# Side-chain substitutions in a minibinder against peptidyl-tRNA hydrolase

The target was peptidyl-tRNA hydrolase, an enzyme that frees tRNA from unfinished peptides. Its binding site combined a helical surface, a neighbouring strand and nearby loops.

Target sequence: MTRESNPDKLYIAVRADIAPGLQTAQACHAAFQFYHEHPELTREWIRTSNFIVIVNVENEEQLITLATDARLGEGLAVSMVNEPDLGDEYTAIAIEAGETASALCASFPLCLRNAFTY

Starting minibinder, 83 residues: NPPSEEDKEVVRELLLYAIENLDEFSEEVVDSFIAQLGDGASYELMHMVGTASLQALYAKEYGEPEFVEQAREFIREQLAKLN

This is the structural model for those sequences.
Amino acid sequence: MTRESNPDKLYIAVRADIAPGLQTAQACHAAFQFYHEHPELTREWIRTSNFIVIVNVENEEQLITLATDARLGEGLAVSMVNEPDLGDEYTAIAIEAGETASALCASFPLCLRNAFTY
Amino acid sequence: NPPSEEDKEVVRELLLYAIENLDEFSEEVVDSFIAQLGDGASYELMHMVGTASLQALYAKEYGEPEFVEQAREFIREQLAKLN
């Protein structure tokens, strides 16, 4: 905690009910999908922040609820990743960076938190 | 619960690939490296892979020299954390 920059964070939410390796892949795909769908927002975020936070949601229902709250409730850009090998279920989302996204995601744990810390 | 040395080596190779082969870097390349990670992938490695890869792909597509150099410098900083 060296400087209070208050950077806007790109939040990625990933389902906890899939294997950890798949969670890694889906988190990356959500970031890539957001870059493809919202290139101007991505450009501004990279210039000003470049911080990502990856959180878990419990399942597809919770993921869709979060995406709906962000897009329809708050007007944020949201990109959603589906996985064909899981019957095209949604597995991860990326939410437009900002304090509103932080507030929406505040109650969710960091992804794979129990795996370790240094 | 530190990440395994095997997983750290996979991520190191991905980051080096991104720096040294930016023109060939792609989502498919990222997927091939992620497939080599074990089930115990950590938040820190997942975060490192995601942020470095996004920086590299964005710099490749939008290509201004300062974005490319910024992406490489960011990735070098992540490489230093793996030691």
């Amino acid at each position: 905690m060296t400087r209070e920059s208050n950077p806007d964070k790109l939040y990625i939410a990933v389902r906890a009910d899939i294997a950890p390796g798949l969670q890694t892949a889906q988190a990356c795909h959500a970031a890539f999908q957001f870059y493809h769908e919202h290139p101007e927002l991505t450009r501004e975020w990279i210039r000003t922040s470049n911080f990502i936070v990856i959180v878990n949601v419990e399942n597809e229902e919770q993921l869709i609820t979060l995406a709906t709250d962000a897009r329809l409730g708050e007007g944020l850009a949201v990109s959603m990743v589906n996985e064909p090998d899981l019957g095209d279920e949604y597995t991860a989302i990326a939410i437009e960076a900002g304090e509103t996204a932080s507030a929406l995601c505040a109650s969710f744990p960091l992804c794979l938190r129990n795996a370790f810390t240094y | 619960n530190p990440p395994s040395e095997e997983d750290k080596e996979v991520v190191r190779e991905l980051l080096l690939y991104a720096i040294e082969n930016l023109d060939e870097f792609s989502e498919e390349v990222v997927d091939s490296f992620i497939a080599q990670l074990g089930d115990g992938a950590s938040y820190e490695l997942m975060h490192m892979v995601g942020t470095a890869s996004l920086q590299a792909l964005y710099a490749k597509e939008y290509g201004e020299p300062e974005f490319v150099e910024q992406a490489r410098e960011f990735i070098r900083e992540q490489l230093a954390k793996l030691n």

Binder helix 2 lay against the target helix bearing Thr24, Cys28 and Phe32. Binder helix 3 ran from the target's strand residues Ile52 and Ile54 to its helical residues Tyr35 and Arg43.

All structures and changes in binding were computed, not measured. Each variant was compared with the parent sequence, meaning the best design up to that point.

## Tyr58 to Met

Against the parent sequence, Tyr58 to Met was predicted to be equivalent. At this helix 3 position, methionine covered target Tyr35, Thr42, Arg43 and Ile46 just as tyrosine had, suggesting that the ring was dispensable. The parent was retained.

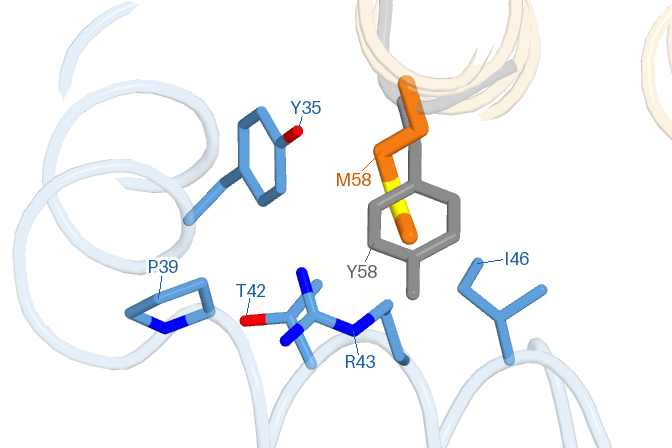
Tyr58 to Met, with the old side chain gray, the new one orange, and target Tyr35, Thr42, Arg43 and Ile46 blue. Here and below, any dashes link polar atoms that lie close in one sampled model; the description keeps to bonds found in a majority of the models.

## Glu27 to Asp

The Glu27 to Asp variant was predicted to be a far weaker binder and was discarded. Glu27, in helix 2, had rested on target Phe32 and hydrogen-bonded to target His36. The shorter aspartate may have missed a bond that this parent relied on, but the variant could not be placed reliably on the target.

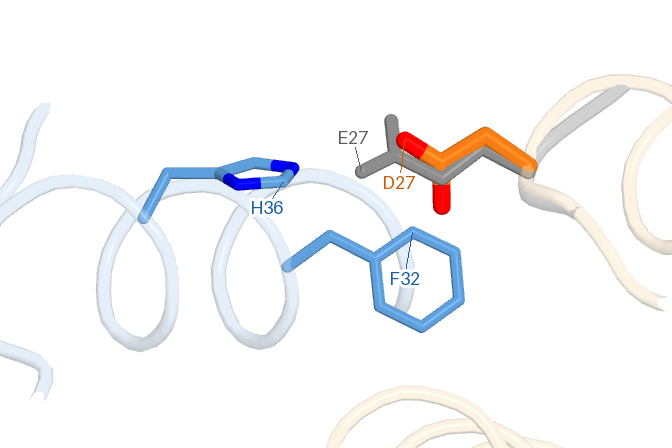
Glu27 to Asp, overlaid on the parent's pose beside target Phe32 and His36.

## His47 to Gln

For His47 to Gln, the verdict was a large gain in predicted binding. Both helix 3 side chains touched target Ile52 and hydrogen-bonded to its backbone, so the contacts did not explain the gain. A flexible amide may simply meet a strand backbone at a better angle than a ring can. Gln47 was carried forward.

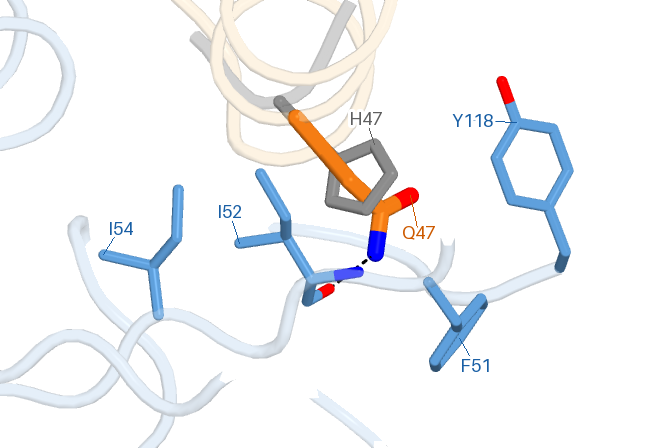
His47 to Gln near target Phe51, Ile52 and Ile54.

## Glu27 to Ile and Tyr43 to Trp

With Glu27 to Ile and Tyr43 to Trp together, predicted recognition of the target was far poorer. No dependable pose emerged. Isoleucine could not supply the hydrogen bond to target His36, while tryptophan in helix 3 lacked the hydroxyl with which tyrosine could bond to the backbone of target Ile54. Either might have been responsible, and neither was kept.

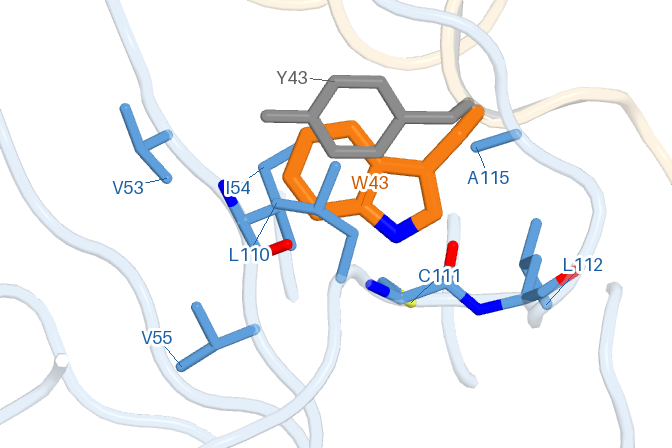
Tyr43 to Trp, overlaid on the parent's pose near target Ile54, Leu110 and Cys111.

## Tyr43 to Phe

Relative to the parent sequence, Tyr43 to Phe was computed to be far worse. Phenylalanine lay against target Val53 and Ile54, but lost the backbone hydrogen bond and the contact with target Leu110. Because only the hydroxyl had been removed, that bond probably anchored the ring. Tyr43 stayed.

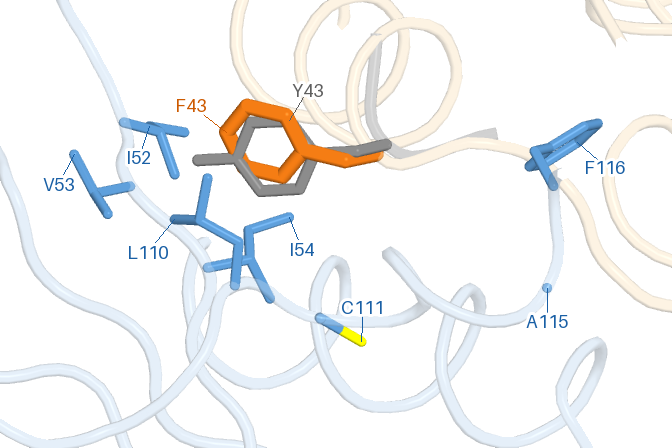
Tyr43 to Phe beside target Val53, Ile54 and Leu110.

## Gly50 to Val

The Gly50 to Val variant was modelled as a stronger binder than its parent. Glycine, in helix 3, had only grazed target Cys28 and Ile52, whereas valine packed against both and against target Ala27. Binder Glu61 also gained contact with target Tyr35. Valine apparently filled a hydrophobic gap between the target's helix and strand, and it joined the parent sequence.

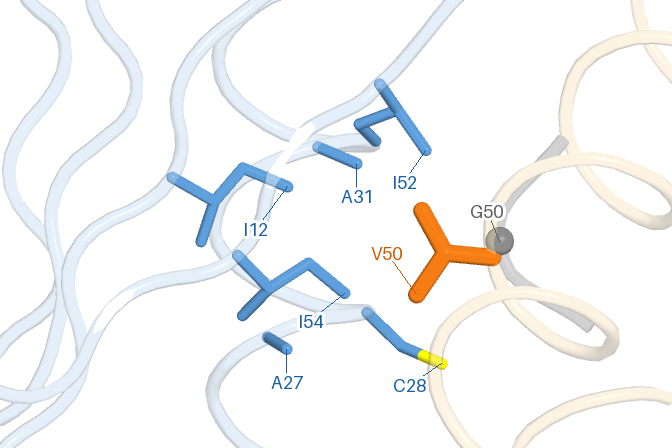
Gly50 to Val among target Ala27, Cys28, Ile52 and Ile54.

## Glu27 to Trp and Met46 to Phe

Combining Glu27 to Trp with Met46 to Phe made predicted binding deteriorate sharply. Met46, in helix 3, had nestled among target Gln23, Thr24, Ala27, Ile54, Cys111 and Leu112, where a rigid ring might not fit. Tryptophan also replaced the glutamate bonded to target His36. The effects could not be separated, no reliable complex was obtained, and both substitutions were dropped.

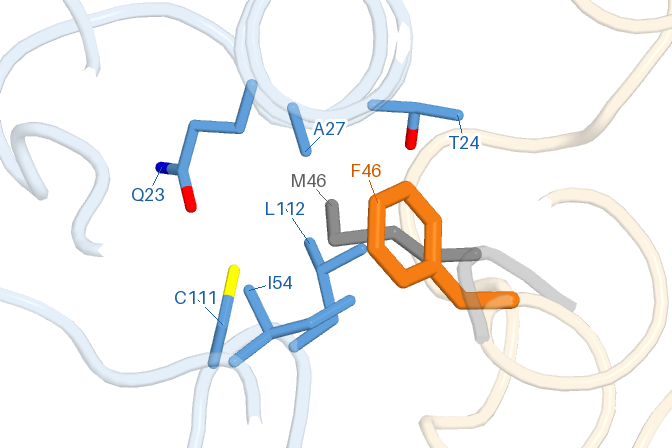
Met46 to Phe among target Gln23, Thr24, Ile54 and Leu112.

## Leu57 to Pro

In the Leu57 to Pro variant, computed recognition was much poorer. Leucine had leaned on target Phe32, but the variant's placement was uncertain. Proline lacks the backbone amide hydrogen that a helix needs, so it plausibly distorted helix 3. Leucine was retained.

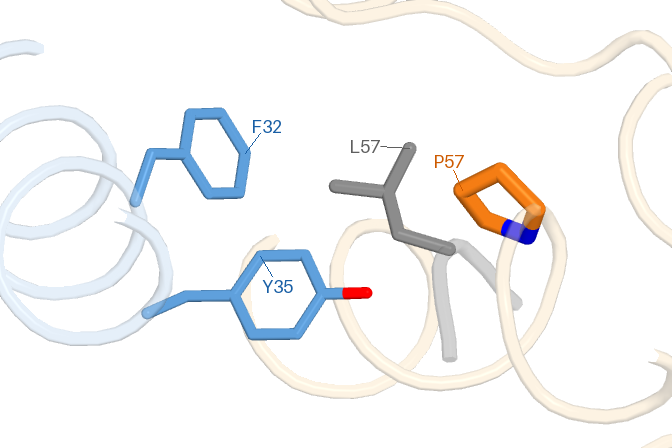
Leu57 to Pro, overlaid on the parent's pose beside target Phe32 and Tyr35.

## Tyr58 to Met and Tyr62 to Glu

Compared with the parent, Tyr58 to Met plus Tyr62 to Glu was predicted to be far better. Met58 gave up tyrosine's hydrogen bond to target Arg47, kept contact with target Arg43 and Ile46, and added target Tyr35 and Thr42. One helical turn away, Tyr62 had merely touched target Tyr35; glutamate hydrogen-bonded to it and formed a salt bridge with target Arg43. Among other shifts, binder Glu27 lost its bond to target His36.

Met58 alone had been neutral in an earlier parent, which pointed to the new charge pairing or to cooperation between the positions, although Glu62 was never tested alone. Both substitutions were carried forward.

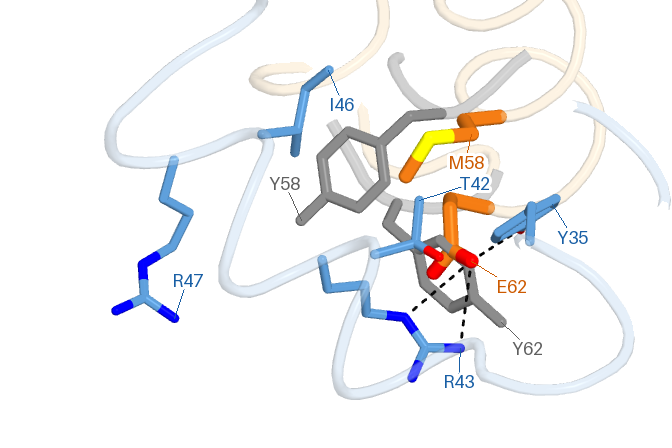
Tyr58 to Met and Tyr62 to Glu near target Tyr35, Arg43, Ile46 and Arg47.

## Ile34 to Ser

The Ile34 to Ser variant was about equal to its parent in predicted binding and was not adopted. In helix 2, serine still touched target Thr24 and Ala25 but no longer reached target Cys28. Binder Leu37 and Val49 gained contact with target Thr24, perhaps compensating.

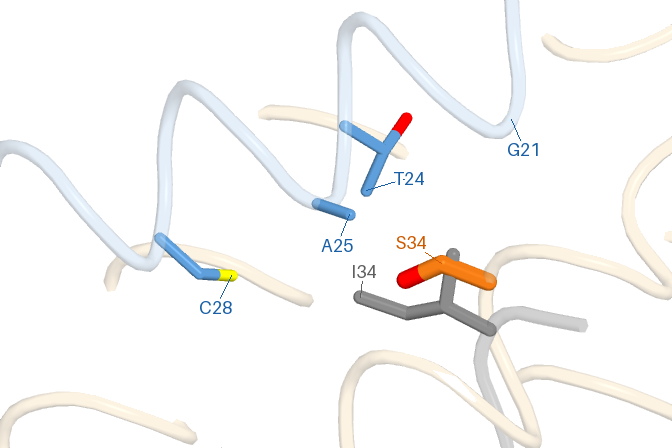
Ile34 to Ser beside target Thr24, Ala25 and Cys28.

## Gln55 to Met

For Gln55 to Met, modelled binding held steady. Either helix 3 side chain rested on target Ile46, suggesting that this contact did not need an amide. Gln55 remained.

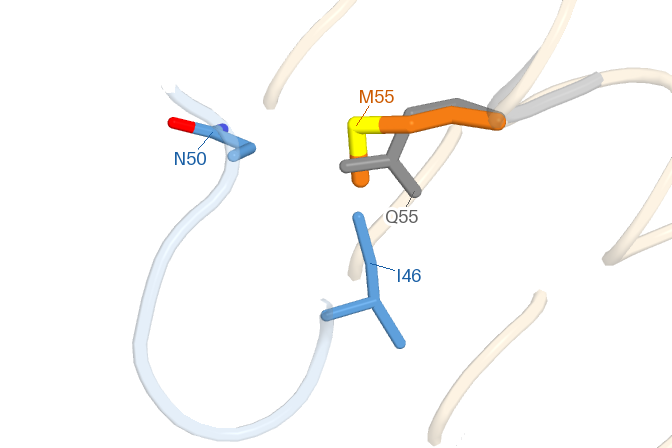
Gln55 to Met near target Ile46 and Asn50.

## Leu57 to Met

In the Leu57 to Met variant, predicted recognition was intact. Methionine took over leucine's contact with target Phe32 and, unlike proline, presumably preserved the helix. The parent was unchanged.

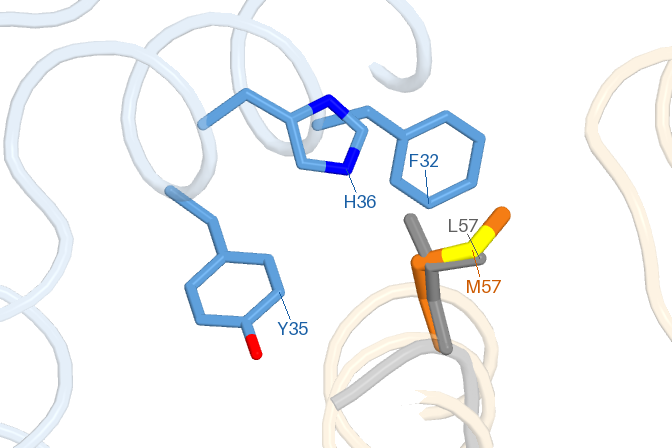
Leu57 to Met beside target Phe32, Tyr35 and His36.

## Val30 to Ala and Met58 to Phe

Set against the parent, Val30 to Ala with Met58 to Phe was computed to be equivalent. In helix 2, alanine kept contact with target Phe32 but lost target Cys28, while phenylalanine covered the same patch as Met58. Target His36 exchanged a hydrogen bond with binder Glu61 for one with binder Glu27. Opposing effects could have cancelled, and neither substitution was kept.

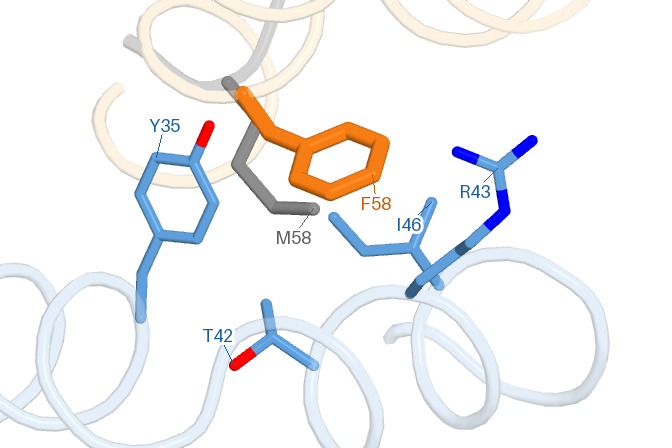
Met58 to Phe against target Tyr35, Thr42, Arg43 and Ile46.

## Gln55 to Ile

The Gln55 to Ile variant was expected to bind much like its parent. Isoleucine touched target Ile46, as glutamine and methionine had, so extra hydrophobicity seemed to offer little here. Glutamine stayed.

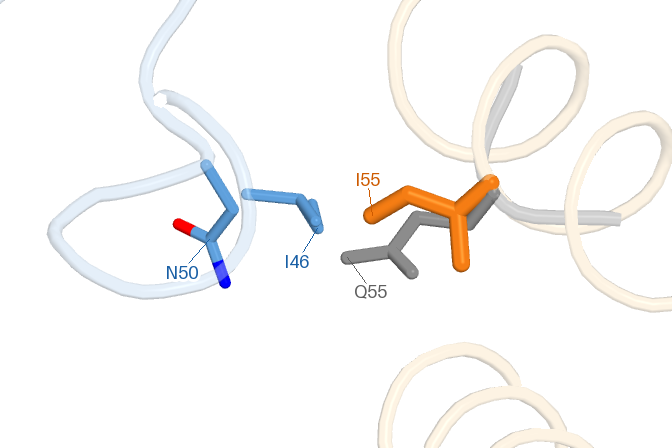
Gln55 to Ile near target Ile46 and Asn50.

## Gly40 to Leu

The result for Gly40 to Leu was essentially unchanged predicted binding. This loop glycine had made no consistent contact, whereas leucine reached target Thr24. The added contact brought no evident benefit, and the substitution was set aside.

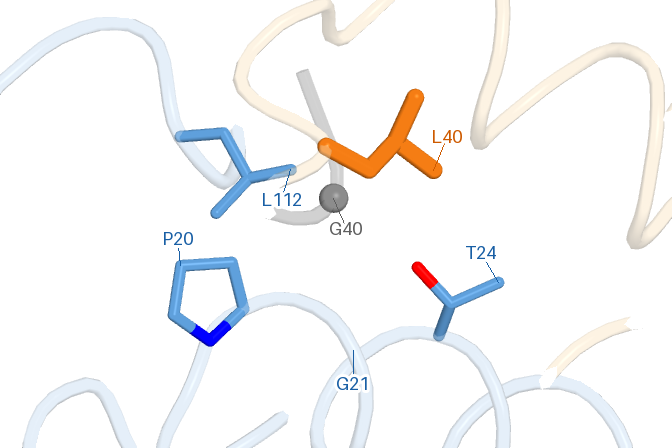
Gly40 to Leu near target Pro20, Gly21, Thr24 and Leu112.

## Ser42 to Thr

With Ser42 to Thr, modelled recognition was preserved. Both loop residues only brushed target Leu112, so the extra methyl group probably had little to engage. Serine was retained.

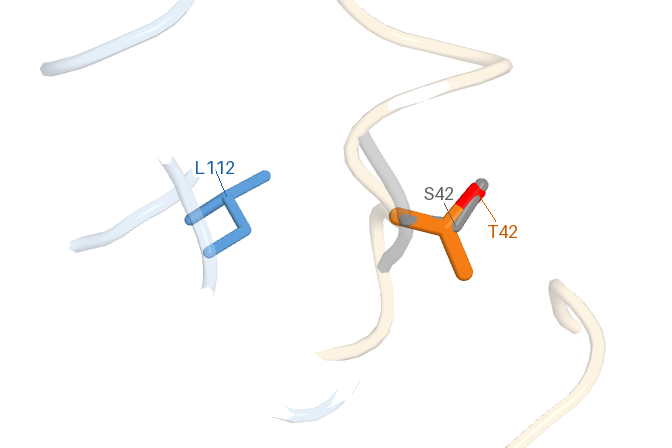
Ser42 to Thr beside target Leu112.

## Glu27 to Asp

Against the current parent sequence, Glu27 to Asp was predicted to be equivalent and was not adopted. Both side chains lay on target Phe32. This substitution had been very damaging in the starting design, but Glu27 now had no hydrogen bond to target His36 to lose. That difference, or firmer contacts elsewhere, may have explained the tolerance.

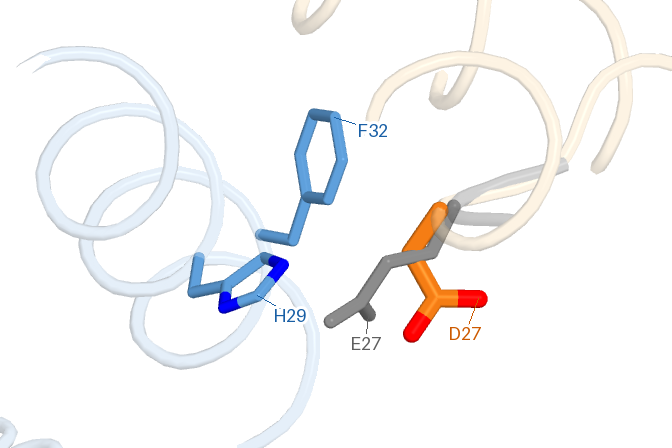
Glu27 to Asp near target His29 and Phe32.

## The resulting design

The best design carried His47 to Gln, Gly50 to Val, Tyr58 to Met and Tyr62 to Glu, and was predicted to bind far better than the start.

Final sequence: NPPSEEDKEVVRELLLYAIENLDEFSEEVVDSFIAQLGDGASYELMQMVVTASLQALMAKEEGEPEFVEQAREFIREQLAKLN

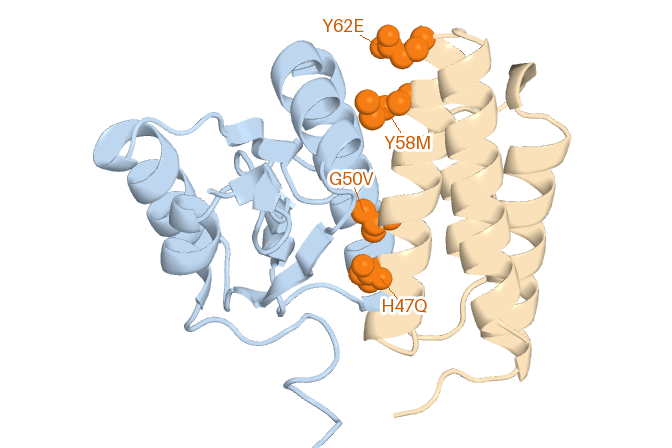
The final complex, with the target pale blue, the binder pale orange and the substituted side chains as orange spheres.

## What the target favored in a binder

The predictions favored an interface carried mainly by binder helix 3. Tyr43 and Gln47 supplied hydrogen bonds to the target's strand backbone, while flexible Met46 and compact Val50 provided hydrophobic packing nearby. Farther along, the favored pairing was a hydrophobic residue at binder position 58 with Glu62 facing target Tyr35 and Arg43. Leucine or methionine at binder position 57 suited target Phe32.

Binder positions 30, 34, 40, 42 and 55 tolerated the substitutions tried, without gain. The predictions disfavored removing the Tyr43 hydroxyl or placing proline at position 57. They also disfavored larger aromatics at 43 or 46, although these were tested only alongside hydrophobic replacements of Glu27. Glutamate was the safest choice at binder position 27, particularly when it bonded to target His36.